Biochemist: The target is a bacterial peptidyl-prolyl cis-trans isomerase: MRRLLLTLALMLPLAASADTAPRVALDTTEGTIVIELYPDKAPATVANFLQYVDDGFYDGTVFHRVIPRFMIQGGGFTREYRQKETRTPVANEADNGLRNERGTLAMARTSDPHSATAQFFINTVNNTNLNHRGKNPAGWGYAVFGKVVEGMDVVDRISALPTGRGTLNGMPAGDVPNRPVEMRSARRVTEQAAPETAREKDTTQ

The starting minibinder is: DDEEDEQWDEAKDILDEMMEVAAKMQEEKDEEELERLAEEFRELLEEAGDNAEFVLEMVRYSFKMGGSISYEEFMDLVN

Here is the predicted structure of the unmutated complex.
């Protein structure tokens, strides 16, 4: 009865090489926006967002609500302005210490703090009134879950586009871009995949 | 910062009630109930006094397009 059990491969910790935060490229009709997500600060929100990305949910959606000097909002409506069906809401993670600063992404929702599903917005200014003040209806704030790392000029260009009255899901709405700003796709960025390139063979490491 | 936090604390209960009524209005499909909720919101606006602008700004920021009414329809009802 010496040693029978050499099954230690099951106990190895995941030495994930994911030292960098996940990134998503939003390919819009105005250009590409690259965002970096905060899974450590907003784990449920990031998981929810990435599931929509991986399912192709955002493909063909529009930025349907654009308010200069405030934010641009999208991810809920097709380019025909029909509301897409969503999964159940995600709990509001706005108490994570992240602030609604220019360039950050946060989840759109109703006045119910825990109603966010797929829609998100990008802050174009520092929106301190959106920050968490307390766990109550007026004070919950909006859950920041990422930031723009490339294409803030694209965000600003969208923010400056002409807007007016439109129709969303058969209902009158304001702040609708006069021409649809389409999010053609949202895709994970795979830059962190370390290729076995000549660079690694040429290094003196 | 300090003064805004103190004002918020003093008005919190009224602001919370207004946010709850606004949430109900965003999902309401019956016109009679919507009119009743709008009247309730207008009464709370008056009670909120100087804090009313803060709540209206928070409602504007939180309003989810594609509900039963638009933000513009909401403002028409509560003004």
């Amino acid at each position: 009865m010496r040693r029978l059990l050499l099954t230690l491969a099951l106990m190895l910790p995941l030495a994930a090489s994911a030292d960098t935060a996940p990134r998503v490229a939003l390919d819009t009709t105005e250009g590409t926006i690259v965002i970096e997500l905060y899974p450590d600060k907003a784990p449920a929100t990031v998981a929810n967002f990435l599931q929509y990305v991986d399912d192709g949910f955002y493909d063909g959606t529009v930025f349907h609500r654009v308010i200069p000097r405030f934010m641009i909002q999208g991810g809920g409506f097709t380019r025909e302005y029909r509301q897409k069906e969503t999964r159940t809401p995600v709990a509001n993670e706005a108490d994570n210490g992240l602030r609604n600063e220019r360039g950050t992404l946060a989840m759109a929702r109703t006045s119910d703090p825990h109603s966010a599903t797929a829609q998100f917005f990008i802050n174009t200014v520092n929106n301190t009134n959106l920050n968490h003040r307390g766990k109550n209806p007026a004070g919950w704030g909006y859950a920041v879950f990422g930031k723009v790392v490339e294409g803030m000029d694209v965000v600003d260009r969208i923010s400056a586009l002409p807007t007016g009255r439109g129709t969303l899901n058969g209902m009158p709405a304001g702040d609708v871009p006069n021409r649809p700003v389409e999010m053609r796709s949202a895709r994970r960025v795979t830059e962190q995949a370390a290729p076995e390139t000549a660079r690694e063979k040429d290094t003196t490491q | 910062d300090d003064e805004e936090d103190e004002q918020w604390d003093e008005a919190k209960d009224i602001l919370d009630e207004m946010m709850e009524v606004a949430a109900k209005m965003q999902e309401e499909k019956d016109e009679e109930e919507l009119e009743r909720l709008a009247e309730e919101f207008r009464e709370l606006l008056e009670e909120a006094g100087d804090n009313a602008e803060f709540v209206l700004e928070m409602v504007r920021y939180s309003f989810k397009m594609g509900g039963s009414i638009s933000y513009e329809e909401f403002m028409d009802l509560v003004n």

All structures and outcomes here are computed, with no experimental measurements behind them.

In the binder's first helix, D5 forms a salt bridge with target R133, while D16 touches P137 and hydrogen-bonds to N136 and the A138 backbone. Would D5G with D16G improve predicted binding?

Structural biologist: No, a setback, so the parent sequence stays. No reliable pose emerges; glycines probably sacrifice both polar contacts and helix stability.

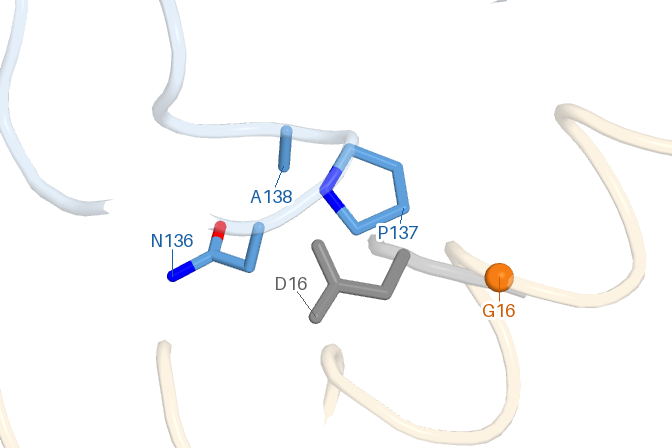
D16G is shown beside target N136, P137 and A138, with old side chains gray, new ones orange and target residues blue. Each close-up shows one of several predicted models, with close polar atoms joined by dashes; the text counts only contacts that most of the models share.

Biochemist: Binder K64, in helix three, rests on target T110; E73 grazes M171 and P172. Would you keep K64I with E73S?

Structural biologist: Keep it; predicted binding improves. I64 packs against target R65 and I67, and its backbone hydrogen-bonds to R65, while S73 stays peripheral. Shedding positive charge near that arginine may help.

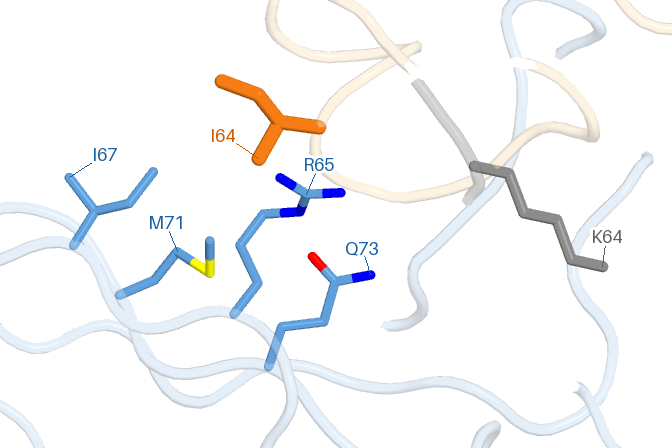
K64I appears near target R65 and I67, with the old binder overlaid on the new pose.

Biochemist: Binder M65 sits among target F70, A108, F121, L130 and Y142, and D16 bonds to N136 and A138. Would D16N with M65L disrupt modelled binding?

Structural biologist: No, it enhances it, and both carry forward. N16 retains those hydrogen bonds. L65 contacts target M71, F121, L130 and Y142 and pairs backbones with R109, suggesting leucine suits this hydrophobic pocket.

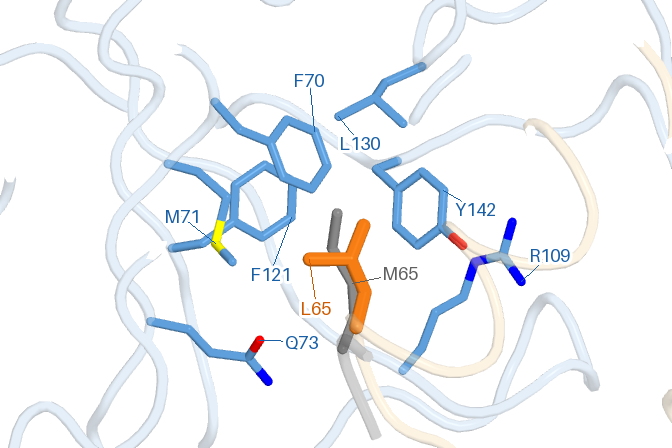
M65L is shown among target M71, R109, F121, L130 and Y142.

Biochemist: Binder E4 hydrogen-bonds to target T128, W8 lies against R133, A138 and G139, and loop residue I69 has no lasting contact. Do E4F, W8F and I69N enhance predicted binding?

Structural biologist: Yes, giving a new parent sequence. F4 lies against target N129 and R133, F8 keeps tryptophan's partners, and N69 remains free. Aromatic rings plausibly suit arginine's flat face, though the swaps aren't tested separately.

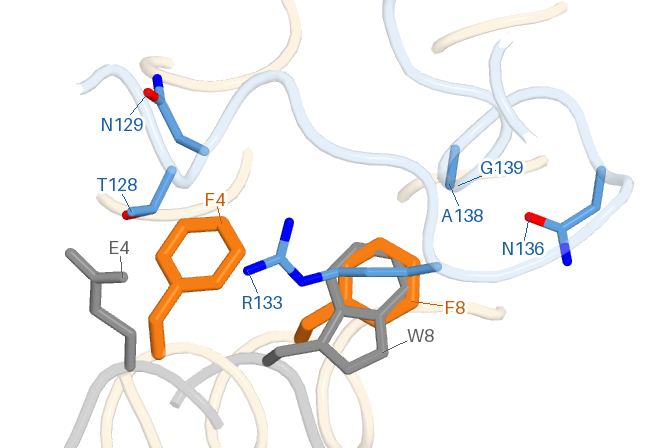
E4F and W8F appear beside target N129, R133, A138 and G139.

Biochemist: Binder M58 only brushes target N129 and A138, as S68 does F77 and L168. Would M58F with S68G help or hurt?

Structural biologist: Help, by prediction, so both stay. F58 and binder M19 now pack against target A138, perhaps covering it more snugly. G68 still hardly touches the target but may ease the loop's turn.

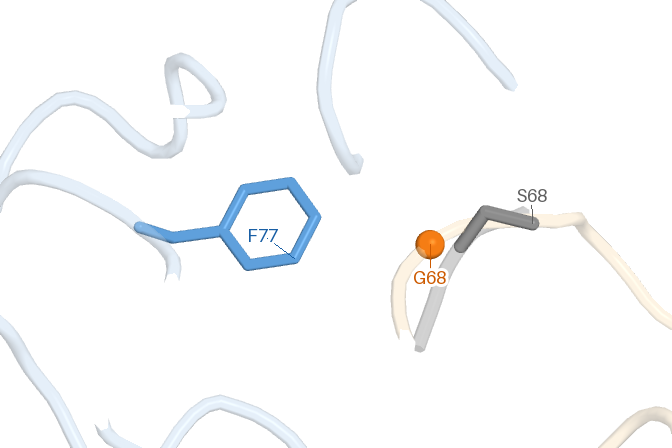
S68G is shown near target F77.

Biochemist: Binder F8 covers target R133, A138 and G139, S70 skims P172 and A173, and E72 contacts A173 and bonds to G174's backbone. Do F8L, S70T and E72A compromise recognition?

Structural biologist: Yes, severely in the prediction; we discard them. L8 reaches only target R133, T70 makes no consistent contact, and A72 loses the hydrogen bond. Reduced coverage at both sites is the likely cost.

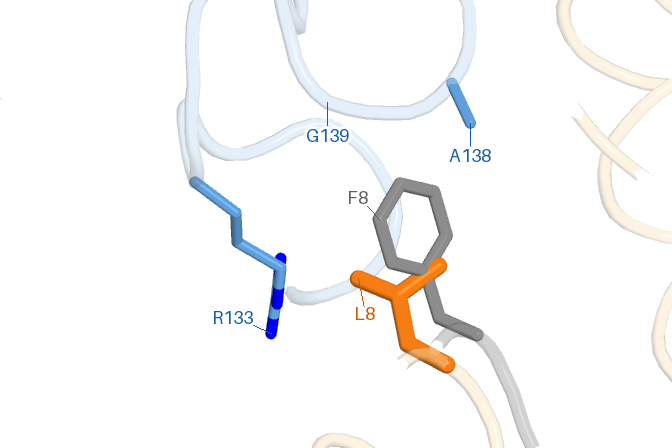
F8L appears beside target R133, A138 and G139.

Biochemist: In helix one, binder E20 rests on target P137, while Q26 touches T110 and hydrogen-bonds to S111. Would E20Y with Q26H improve on the parent sequence?

Structural biologist: No, a major predicted setback, so neither stays. Y20 scarcely reaches target P137, and H26 keeps T110 but loses the S111 bonds, perhaps because its ring cannot match glutamine's reach.

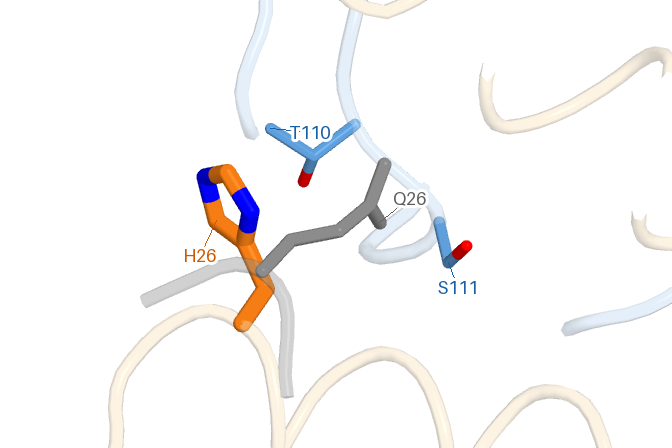
Q26H is shown beside target T110 and S111.

Biochemist: Binder Y61 leans on target F70, and S70 skims P172 and A173. Keep or drop Y61T with S70D?

Structural biologist: Keep it; computed binding improves. T61 only grazes target F70, L130 and Y142, and D70 has no stable partner, so the contacts don't explain the gain.

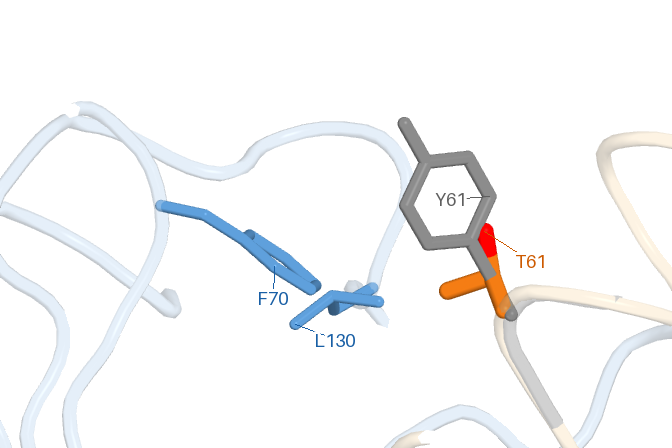
Y61T appears near target F70 and L130.

Biochemist: Binder I64 packs against target I67, and both I64 and G68 bond to target R65 through their backbones. Would I64Y with G68W disrupt binding?

Structural biologist: Yes, predicted binding falls sharply, and we drop them. Y64 adds contact with target F70, but W68 loses its bond, and binder G67 loses one to Q119. Extra bulk may distort the loop.

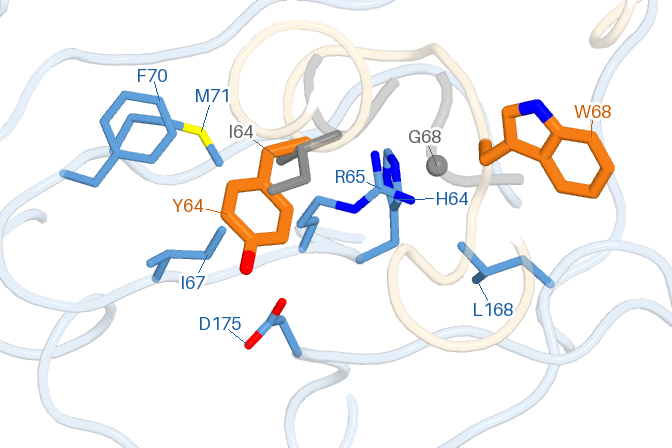
I64Y and G68W are shown near target R65, I67 and F70.

Biochemist: Binder L65 fills the hydrophobic pocket, while E72 pairs with target R165 and contacts A173 and G174. Is binding enhanced by L65Q with E72S?

Structural biologist: No, it is predicted to be greatly diminished; the parent sequence stands. The pose moves, Q65 leaves the pocket residues for target T110 and Q73, and S72 loses the salt bridge. A polar amide probably suits that pocket poorly.

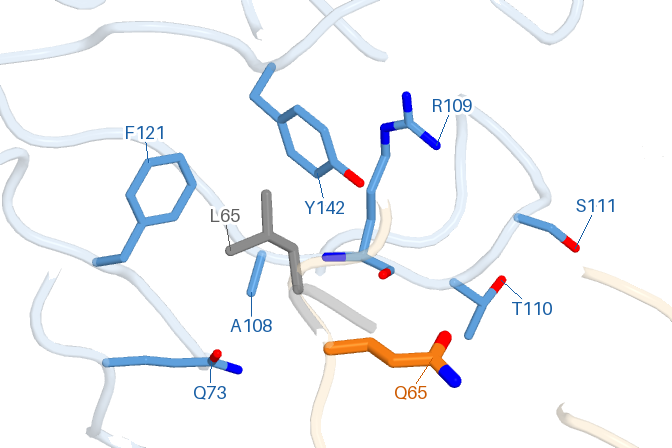
L65Q appears near target Q73, T110, F121 and Y142.

Biochemist: Binder Q26 touches target T110 and bonds to S111; R36, in helix two, has no regular partner. Would Q26E with R36E help or hurt?

Structural biologist: Help, in the model, and both are retained. E26 preserves those contacts and also packs against target S111, where a carboxylate may accept hydrogen bonds better. E36 stays unengaged, though its charge could contribute.

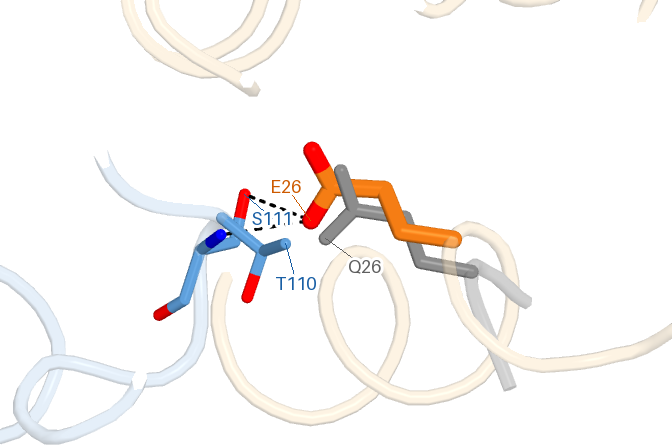
Q26E is shown beside target T110 and S111.

Biochemist: Binder D5 pairs with target R133, and I64 contacts R65 and I67. Do D5E and I64L compromise recognition?

Structural biologist: Yes, predicted recognition suffers, so we revert. E5 keeps the salt bridge and L64 adds target F70, but helix one loses some packing against G139, A138 and S111. These conservative swaps may subtly reseat the binder.

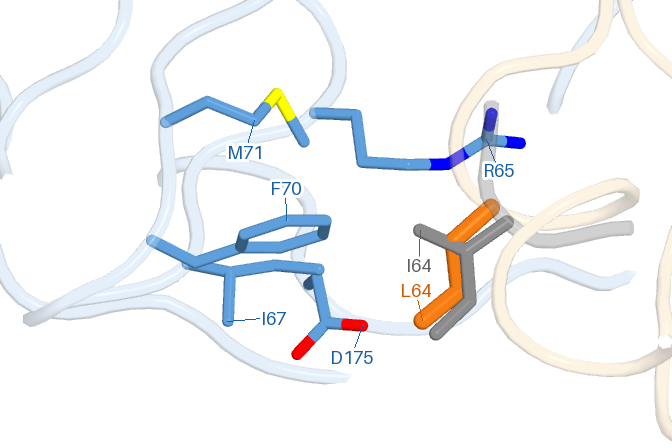
I64L appears near target R65, I67 and F70.

Biochemist: Binder F58 rests on target A138, and I64 holds R65 and I67. Would F58Y with I64P be an upgrade?

Structural biologist: No, a large predicted setback, and neither is kept. Y58 bonds to target A138's backbone, but the pose changes and P64 trades its partners for T110. Proline may deform the helix here.

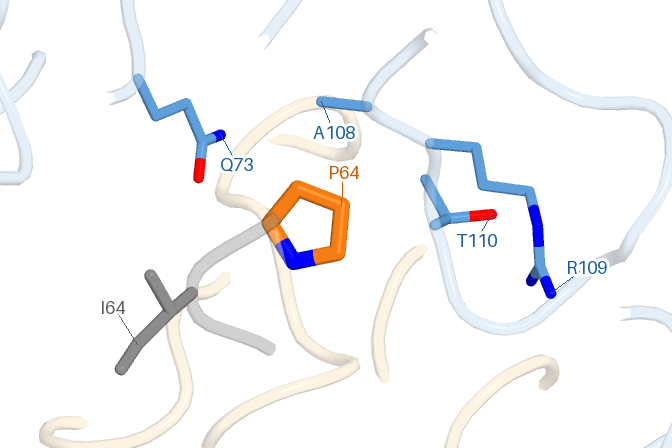
I64P is shown near target R109 and T110, with the old binder overlaid on the new pose.

Biochemist: Binder F8 covers target R133, A138 and G139, and L65 occupies the pocket. Keep or drop F8E with L65F?

Structural biologist: Drop it; predicted binding suffers badly, with no trustworthy pose. Glutamate may forfeit the ring's packing, phenylalanine may overfill the pocket, or both.

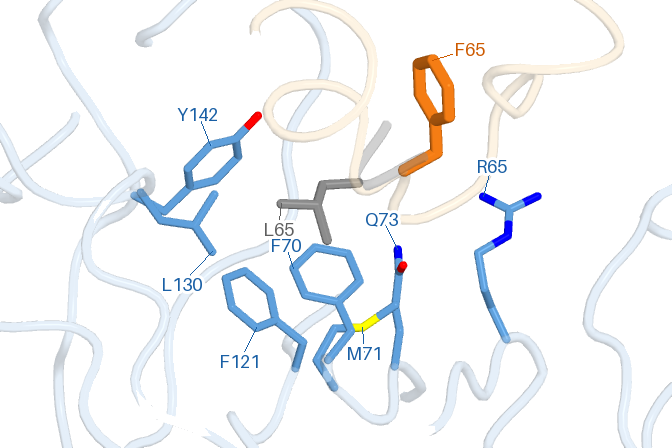
L65F appears among target F70, M71, F121 and L130, with the variant overlaid on the earlier pose.

Biochemist: Binder F4 lies against target N129 and R133, and F58 against A138. Would restoring the originals, F4E and F58M, disrupt binding?

Structural biologist: Yes, heavily by prediction, so the phenylalanines stay. E4 bonds to target T128 and pairs with R133, but M58 hardly reaches A138, and binder M19 loses it. The polar gains apparently cannot replace the packing.

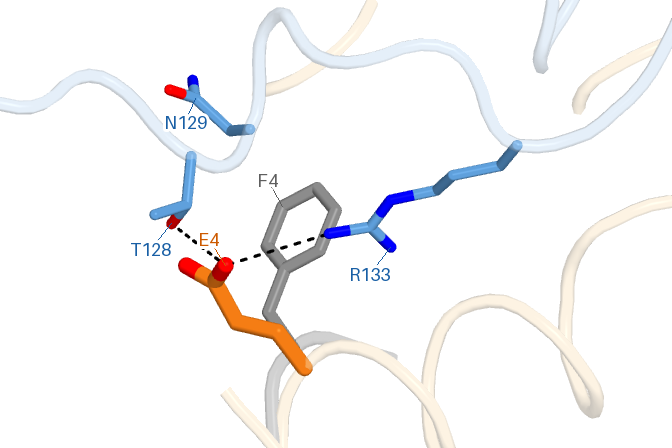
F4E is shown beside target T128, N129 and R133.

Biochemist: Which design is best overall?

Structural biologist: The parent sequence after Q26E and R36E, predicted to bind far better than the start: DDEFDEQFDEAKDILNEMMEVAAKMEEEKDEEELEELAEEFRELLEEAGDNAEFVLEFVRTSFILGGGNDYESFMDLVN

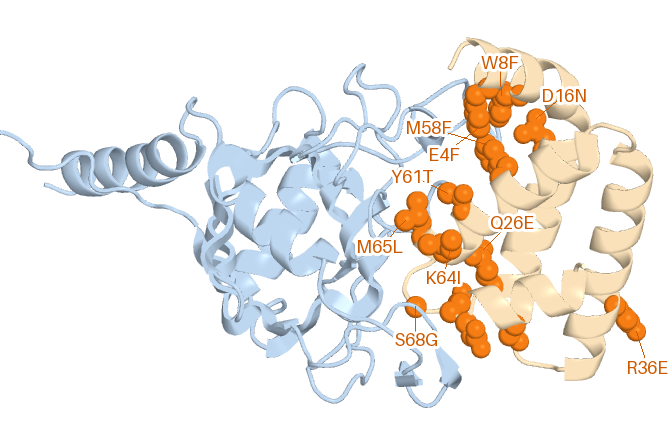
The final complex shows the target pale blue, the binder pale orange and changed side chains as orange spheres.

Biochemist: What does this target want from a binder?

Structural biologist: The predictions favor leucine at binder position 65, in the pocket of target F70, M71, F121, L130 and Y142, with isoleucine at 64 against I67. They favor phenylalanines at 4, 8 and 58 over the target's N129, R133, A138 and G139 surface. Around these, binder D5 and E72 pair with target R133 and R165, while N16 and E26 hydrogen-bond to A138 and S111.

They disfavor variants with glycines at binder 5 and 16, glutamine or phenylalanine at 65, proline at 64, histidine at 26, bulk at 68, or lost aromatic rings at 4, 8 and 58. Since every variant combines swaps, each single-position preference remains an inference.